The starting design is an antibody Fv that sits against a largely helical face of its target, a Dabb family protein from Sphingomonadaceae. All structures and binding outcomes here are computed predictions, and none has been measured in an assay.

Target: MFVHIFAFKWKDAATAAHVDAAVRAVVAFRGVVDGLSDVFIGSNVSDNAPEYTTTAAMMFASRQAYDAYVVHPAHVALLDWLVPLIDPIELDFEAVIQDA

Starting design: VH: QVQLVQSGAEVKKPGSSVKVSCKASGGTSKMGSISWVRQAPGQGLEWMGWIHPKADLTNYAQKFQGRVIITADESSNTAYMELNSLKSEDTAVYYCAKLVLNVERRRYNGYYFTLKIWGQGTMVTVSS VL: DIVLTQTPLSLPVSLGDQASISCRSSQSLLDSNGNSSLHWYLQKPGQSPKLLIYKASNRESGVPDRFSGSGSGTDFTLKISRVEAEDLGVYFCSQDDPNYIYTFGAGTKLELK

Predicted complex (target, then binder):
Amino acid sequence: MFVHIFAFKWKDAATAAHVDAAVRAVVAFRGVVDGLSDVFIGSNVSDNAPEYTTTAAMMFASRQAYDAYVVHPAHVALLDWLVPLIDPIELDFEAVIQDA
Amino acid sequence: QVQLVQSGAEVKKPGSSVKVSCKASGGTSKMGSISWVRQAPGQGLEWMGWIHPKADLTNYAQKFQGRVIITADESSNTAYMELNSLKSEDTAVYYCAKLVLNVERRRYNGYYFTLKIWGQGTMVTVSS
Amino acid sequence: DIVLTQTPLSLPVSLGDQASISCRSSQSLLDSNGNSSLHWYLQKPGQSPKLLIYKASNRESGVPDRFSGSGSGTDFTLKISRVEAEDLGVYFCSQDDPNYIYTFGAGTKLELK
Repeated sequence: MFVHIFAFKWKDAATAAHVDAAVRAVVAFRGVVDGLSDVFIGSNVSDNAPEYTTTAAMMFASRQAYDAYVVHPAHVALLDWLVPLIDPIELDFEAVIQDA
Repeated sequence: QVQLVQSGAEVKKPGSSVKVSCKASGGTSKMGSISWVRQAPGQGLEWMGWIHPKADLTNYAQKFQGRVIITADESSNTAYMELNSLKSEDTAVYYCAKLVLNVERRRYNGYYFTLKIWGQGTMVTVSS
Repeated sequence: DIVLTQTPLSLPVSLGDQASISCRSSQSLLDSNGNSSLHWYLQKPGQSPKLLIYKASNRESGVPDRFSGSGSGTDFTLKISRVEAEDLGVYFCSQDDPNYIYTFGAGTKLELK
């Protein structure tokens, strides 16, 4: 399993409508993006790095599924308008899965 | 592939205004983000401003604030740049350029955008 | 506003020479992922600018590997290992800062001696 974690600082030009549109677009990837099993996105409630107000985790069946998502038309369409409104961080990893 | 076609050359008098058009054609139907950049004869590139209609974002370089108006008509895939109160130092070639989002699968820097697609330029001459 | 300072403004070369062009930013261009939003363009006479290097060190598709970019934060360099006739023209650095303000360096004219 490959886990894609990201969080956004929203630039001053961003509105509540932009935030809502981004959240809905990310949730909608489930069922459109092959190999994407779970999507979690919400508001950051931590006192650490509170400027990153939107945070998410996306669970992919494999690294190959994530790589296909990166260039997927739905993802690219989101990024086209989203990128100028955000300062993102991304934390990605292969999950350790124990078969005991 | 997307092409940007600009309106023709113009000769203007000081104190007047110019409005240059930039039509996107080919590729996808959506215009996306357009920047305007000018180049005086023998000089470098000077960014003037940017519009992204879906982001509802327009931004101008401080030098041009109050003199430049950048607009877009998504139905015609055309962006416009209007420069008011023209002076002789506004004589330049004016380019529109599309901000192209690039996604690098082999690099973790992921998402970047650059002025990759440029119009042919519009010469605006301001003389008395 | 971010100011990009290029040096030199004119770089006379012979074909086959190594060329080196500097770009310095008045503010750090690092993003939250550790990348620097500094790009390099070549403008040949009578043409629109063309992208060569994005995010400091990444070559655009079709750009020969004799072009390399380096640097981070405020200090950036474009190198051409062996100048060819097709490399002549004006090189610009540019940045797209986090506040959507774009700027260009003044340009470096790469020309024959």

Numbering is sequential along each chain. Binder residues carry a VH or VL label, and unlabelled residues belong to the target.

CDR-H2 covers Asp80, Trp81, Pro84 and Leu85, and the backbone of VH Ala55 hydrogen-bonds to His18. CDR-H3 lays hydrophobic side chains against Val70, Leu79 and Val83. The light chain touches Pro84 and hydrogen-bonds to Lys11, Asp87 and Pro88. This is the first working design.

## Trial 1

VH Tyr108→Thr, VL Asn33→Ser and VL Asp97→Gly together leave the ranking about level. VH Thr108 gains contact with Glu90, while the VL positions give up faint contacts around Pro88 and Lys11, and VL Ser32 loses its hydrogen bond to Pro88. These small changes may cancel. The working design stays.

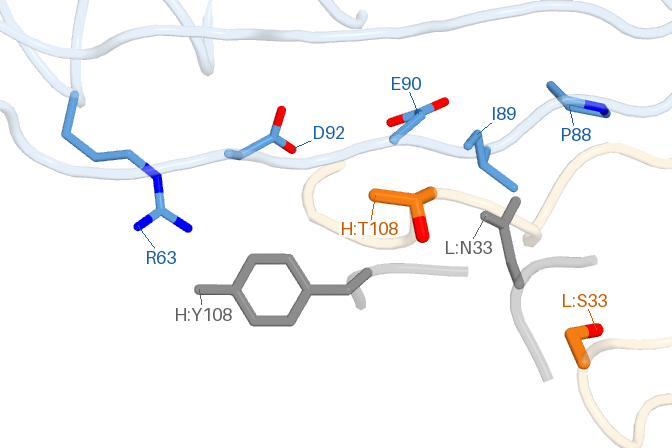
VH Tyr108→Thr and VL Asn33→Ser near Arg63, Pro88 and Glu90, with old side chains gray, new ones orange and target residues blue. Only one of the repeated predictions is pictured each time, with dashes for its possible hydrogen bonds; the text counts only contacts that most of the models share.

## Trial 2

With VH Phe113→Ile and VL Ser32→Trp, the design is predicted to bind worse, and the model cannot place it reliably. VH Phe113 rested on Val83, and VL Ser32 hydrogen-bonded to Asp87 and the Pro88 backbone. Isoleucine has less reach, and bulky tryptophan cannot reproduce serine's hydroxyl bonds, so either could be responsible. Neither is kept.

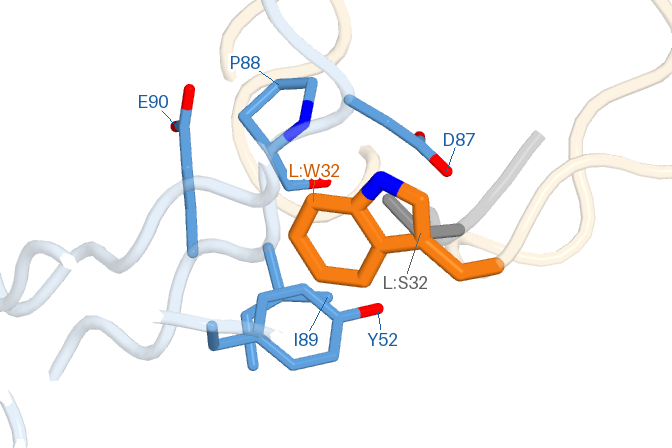
VL Ser32→Trp near Asp87 and Pro88, with the variant laid onto the earlier pose.

## Trial 3

VH His52→Phe with VH Asn109→Ser ranks higher. The histidine hydrogen-bonded to Asp80 and touched Trp81. Phenylalanine instead lies against Pro84, which VH Trp50 releases, while VH Ser109 brushes Glu90. An aromatic face suits a proline ring and may be worth more than exposed hydrogen bonds, though its effect is not isolated. Both substitutions enter the working design.

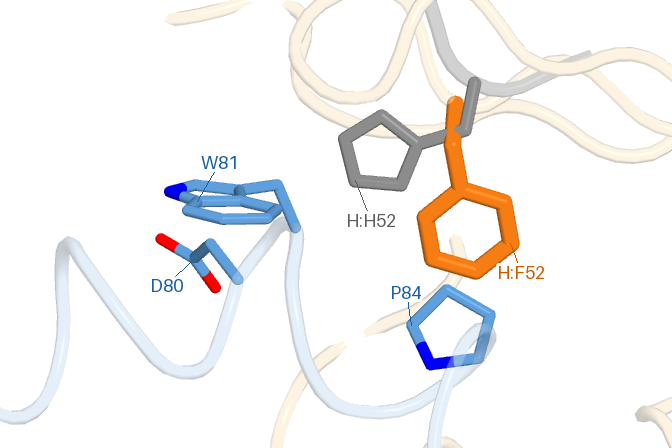
VH His52→Phe beside Asp80, Trp81 and Pro84.

## Trial 4

VH Arg106→Gly and VL Asn99→Asp make no clear difference to the prediction. VH position 106 stays off the target. VL Asn99 hydrogen-bonded to Lys11, whereas the aspartate only grazes it and the VL Pro98 backbone bonds to it instead. A nearby opposite charge does not guarantee a salt bridge. The pair is set aside.

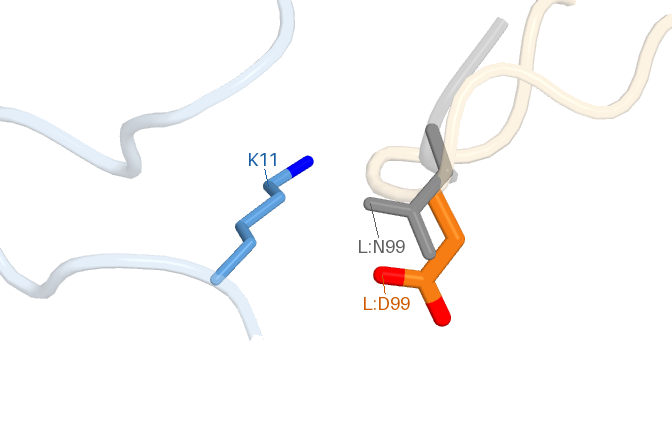
VL Asn99→Asp beside Lys11.

## Trial 5

The variant with VH Lys54→Arg and VH Leu101→Phe is far less likely to bind, by the model, which finds no dependable placement. VH Lys54 lay along Trp81, and VH Leu101 fitted against Leu79 and Asp80. Both replacements are larger and may crowd this helical surface. Both are dropped.

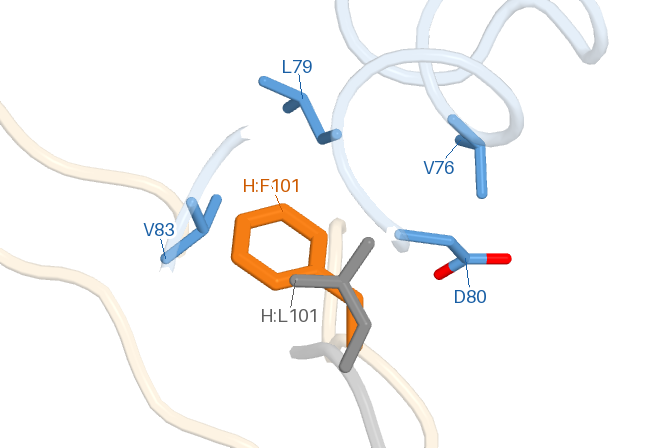
VH Leu101→Phe near Val76, Leu79, Asp80 and Val83.

## Trial 6

Combining VH Leu57→Val, VH Arg107→Pro, VL Pro98→Lys and VL Asn99→Asp gives a design that comes out ahead in the prediction. VH Val57 keeps the contact with Leu85. Previously unengaged, VH position 107 and VL position 98 now make backbone hydrogen bonds to Arg63 and Lys11, respectively. VH Lys54 trades Trp81 for a salt bridge with Asp80.

VL Asp99 now forms the salt bridge with Lys11 that it lacked in trial 4, suggesting that its surroundings determine whether the charges meet. All four substitutions are carried forward.

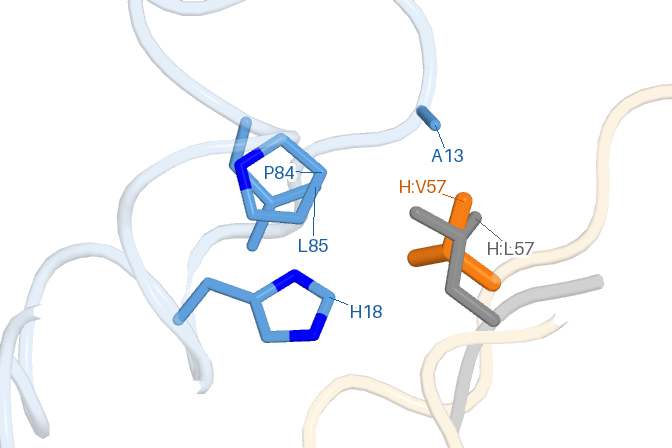
VH Leu57→Val near Ala13, His18, Pro84 and Leu85.

## Trial 7

After VH Tyr112→Phe and VL Ile101→Arg, the design ranks much as before. Neither position has a lasting contact with the target in either form, which probably explains why losing a hydroxyl and adding a charge matter so little. The working design is unchanged.

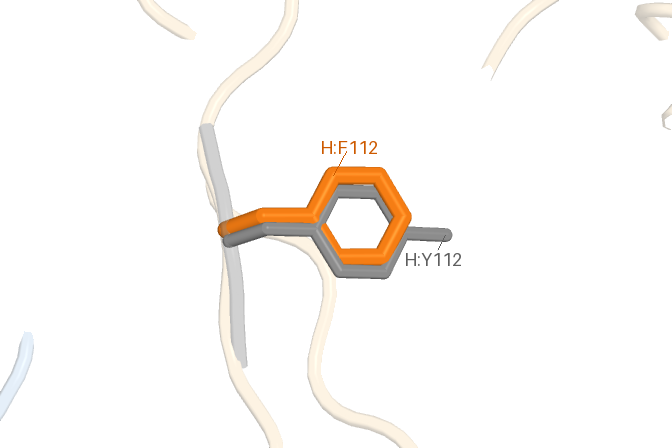
VH Tyr112→Phe, with no target residue close enough to be drawn.

## Trial 8

VH Ala55→Leu plus VH Arg105→Lys ranks far worse and leaves the binder's position uncertain. VH Ala55 sat against Trp81 and Leu85 with its backbone bonded to His18, and VH Arg105 touched Asp67 and Val71. Lysine preserves the charge, so crowding by leucine is the likelier explanation, although unproven. The pair is discarded.

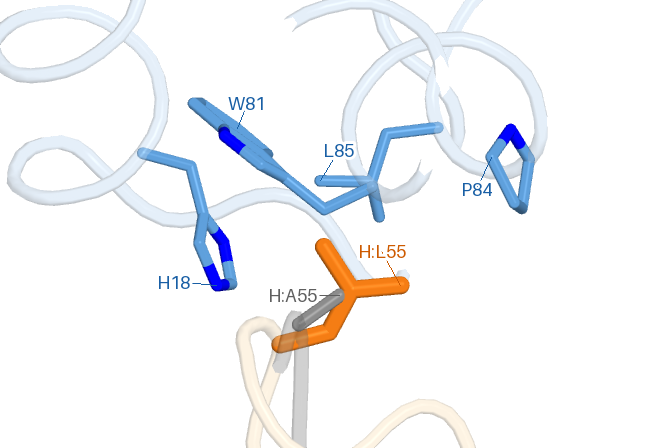
VH Ala55→Leu among His18, Trp81, Pro84 and Leu85.

## Trial 9

VH Arg105→Val, VH Pro107→Arg, VH Tyr108→Arg and VL Tyr100→Asn come out behind in the prediction. VH Val105 keeps Asp67 and exchanges Val71 for Val70, but neither new arginine engages the target. The hydrogen bonds from VH position 107 to Arg63 and from VH Ser109 to Tyr66 disappear. VL position 100 leaves Val83 to hydrogen-bond with Lys11, and VL Asp99 loses its salt bridge there.

VH Arg106 gains a salt bridge with Asp67, but close to the like-charged Arg63. The losses seem to outweigh the gains, and nothing is kept.

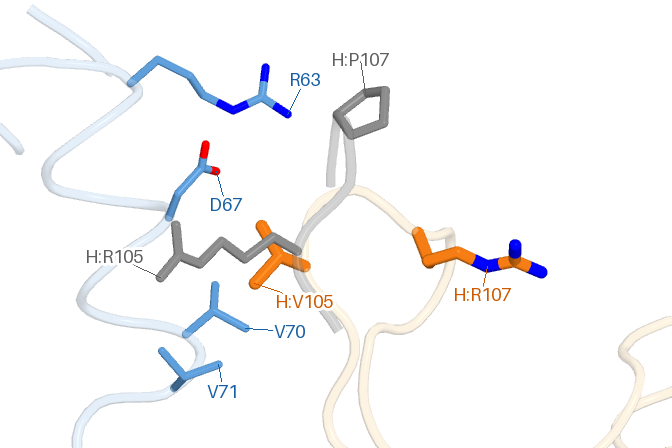
VH Arg105→Val and VH Pro107→Arg near Arg63, Asp67, Val70 and Val71.

## Trial 10

A design carrying VL Ala56→Val, VL Asp96→Ile and VL Tyr100→Gln is predicted to bind better. The first two positions remain off the target, and the glutamine only skims Val83 and Pro84, where tyrosine leaned on Val83. Elsewhere, VH Val103 gains Val76, VH Lys54 returns from Asp80 to Trp81, and other contacts with Leu85 and Asp67 lapse. The contacts offer no clear explanation. All three substitutions join the working design.

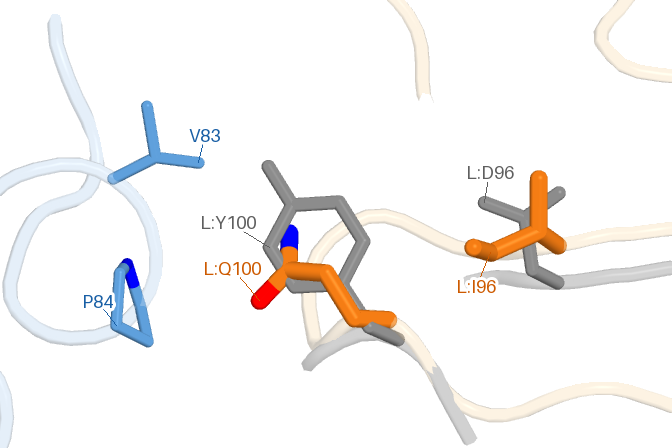
VL Tyr100→Gln and VL Asp96→Ile, shown with Val83 and Pro84.

## Trial 11

With VH Ser33→Asp, VH Pro107→Val, VH Tyr111→Gln and VH Phe113→Arg, the ranking falls sharply and no trustworthy pose emerges. VH Pro107 had already drifted off the target, but VH Tyr111 covered Leu79 and Val83, and VH Phe113 shared Val83. Polar replacements probably suit this hydrophobic patch poorly. VH Ser33 lay near Asp80, which could repel an aspartate. The set is rejected.

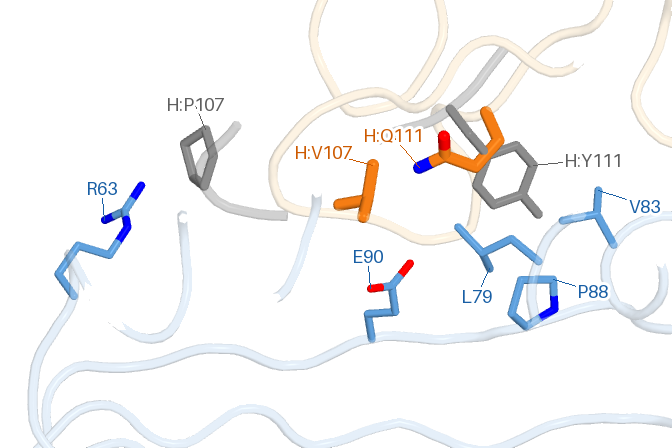
VH Tyr111→Gln and VH Pro107→Val, shown with Arg63, Leu79, Val83 and Glu90.

## Trial 12

VH Phe52→His, VH Leu101→Val and VH Phe113→Met rank much lower. The histidine gives up Pro84 and recovers its hydrogen bonds to Asp80. VH Met113 still touches Val83, but the shorter VH Val101 moves there too, leaving Leu79 and Asp80. VH Val103 loses Val76, and VH Tyr111 loses Leu79. The restored hydrogen bonds apparently cannot offset the thinner hydrophobic coverage, and the working design stands.

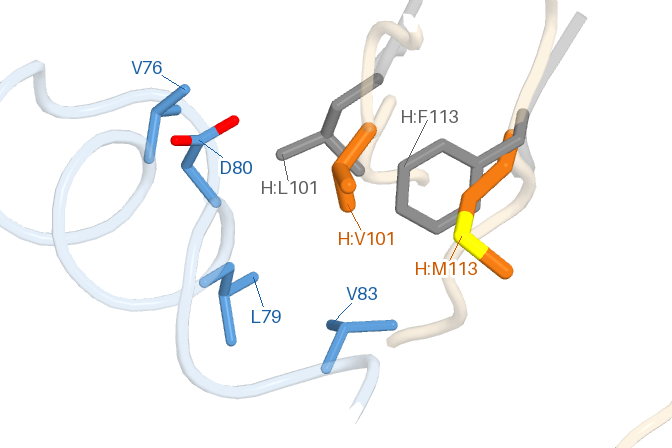
VH Leu101→Val and VH Phe113→Met near Val76, Leu79, Asp80 and Val83.

## Trial 13

The model makes binding far less likely with VH Pro107→Gly, VH Ser109→Ala and VH Phe113→Asn. The binder shifts, and VH Asn113 retains just a trace of the Val83 contact. VH position 109 trades a slight touch on Tyr66 for one on Glu90, and VH Val103 leaves Val76. Losing the aromatic ring may unseat CDR-H3, and glycine may loosen it despite making no contact itself. None is retained.

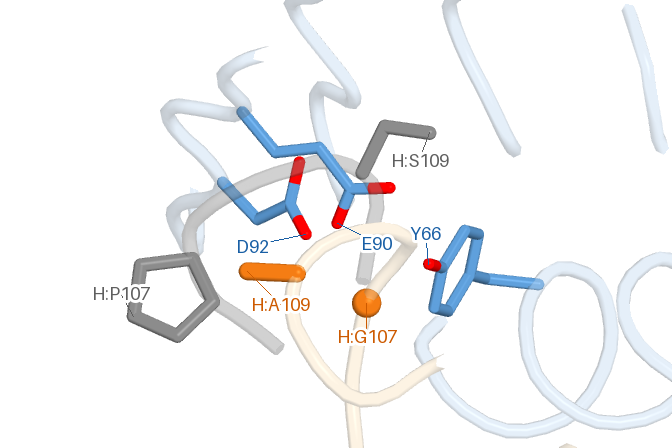
VH Ser109→Ala and VH Pro107→Gly near Tyr66, Glu90 and Asp92, with the old binder laid onto the new pose.

## Trial 14

VH Val57→Glu with VH Pro107→Glu is predicted to bind far worse, without a credible docked arrangement. VH Val57 nestled against Pro84 and Leu85, whose nonpolar side chains cannot compensate a charge. That seems the likelier problem, since VH Pro107 was off the target, though proline may help shape its loop. Neither substitution is adopted.

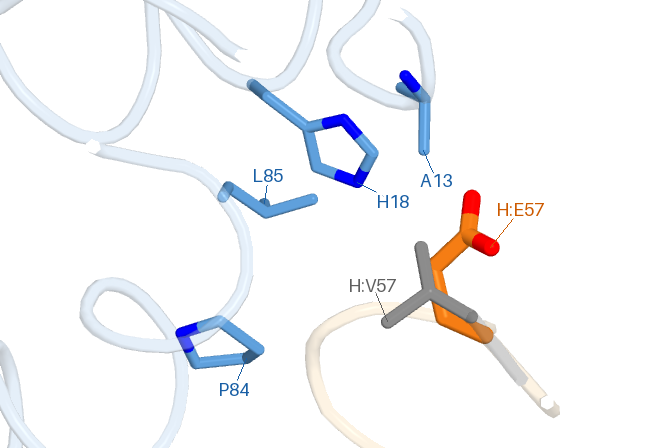
VH Val57→Glu near Ala13, His18, Pro84 and Leu85.

## Trial 15

VH Arg105→Ala together with VL Ile101→Arg ranks better. VH Arg105 touched Val71, whereas alanine settles against Asp67 and Val70. VH Ser109 now hydrogen-bonds to Tyr66 and contacts Val70, suggesting that the loop sits closer.

VL Arg101 remains off the target and was part of a neutral pair in trial 7, so the alanine is the more plausible contributor. Valine made the same contacts at VH position 105 in the lower-ranked trial 9, however, so these contacts alone do not ensure a gain. Both substitutions are kept.

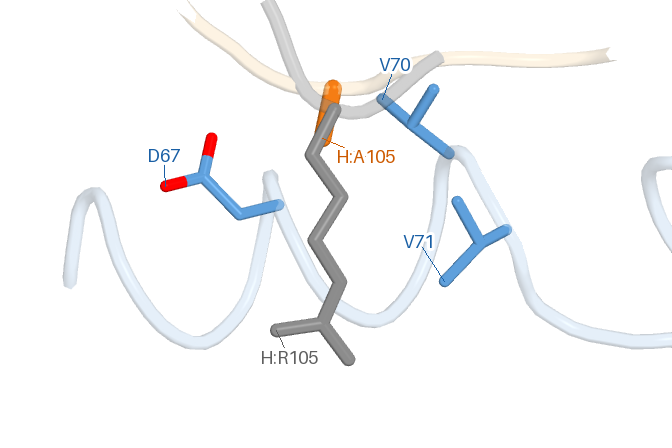
VH Arg105→Ala beside Asp67, Val70 and Val71.

## The resulting design

The best design combines the substitutions of trials 3, 6, 10 and 15. It ranks far higher than the start, and the model is confident of its interface.

Final design: VH: QVQLVQSGAEVKKPGSSVKVSCKASGGTSKMGSISWVRQAPGQGLEWMGWIFPKADVTNYAQKFQGRVIITADESSNTAYMELNSLKSEDTAVYYCAKLVLNVEARPYSGYYFTLKIWGQGTMVTVSS VL: DIVLTQTPLSLPVSLGDQASISCRSSQSLLDSNGNSSLHWYLQKPGQSPKLLIYKVSNRESGVPDRFSGSGSGTDFTLKISRVEAEDLGVYFCSQIDKDQRYTFGAGTKLELK

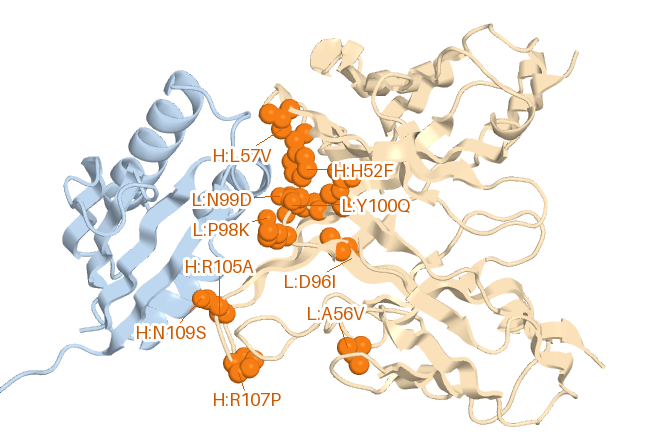
The final complex, with the target pale blue, the binder pale orange and side chains that differ from the start as orange spheres.

## What the target wants

The predictions favor hydrophobic coverage of the helical surface, with VH Leu101 on Leu79, VH Val103 across Val70, Val76 and Leu79, and aromatic VH Tyr111 and VH Phe113 on Val83. Pro84 is met by VH Trp50, VH Phe52 and VH Val57, and Trp81 by VH Lys54 and a small VH Ala55, whose backbone bonds to His18.

Near Tyr66 and Val70, the favored residues are small: VH Ala105 and hydroxyl-bearing VH Ser109. Charges have partners at the edges, where VL Asp99 pairs with Lys11 and VH Arg106 with Asp67, despite nearby Arg63.

The predictions argue against bulk at VH position 55, charge at VH position 57, resizing VH Leu101, and replacing the aromatic residues over Val83. Every variant that altered VH Phe113 ranked lower. Because substitutions always came in groups, each of these preferences remains an inference.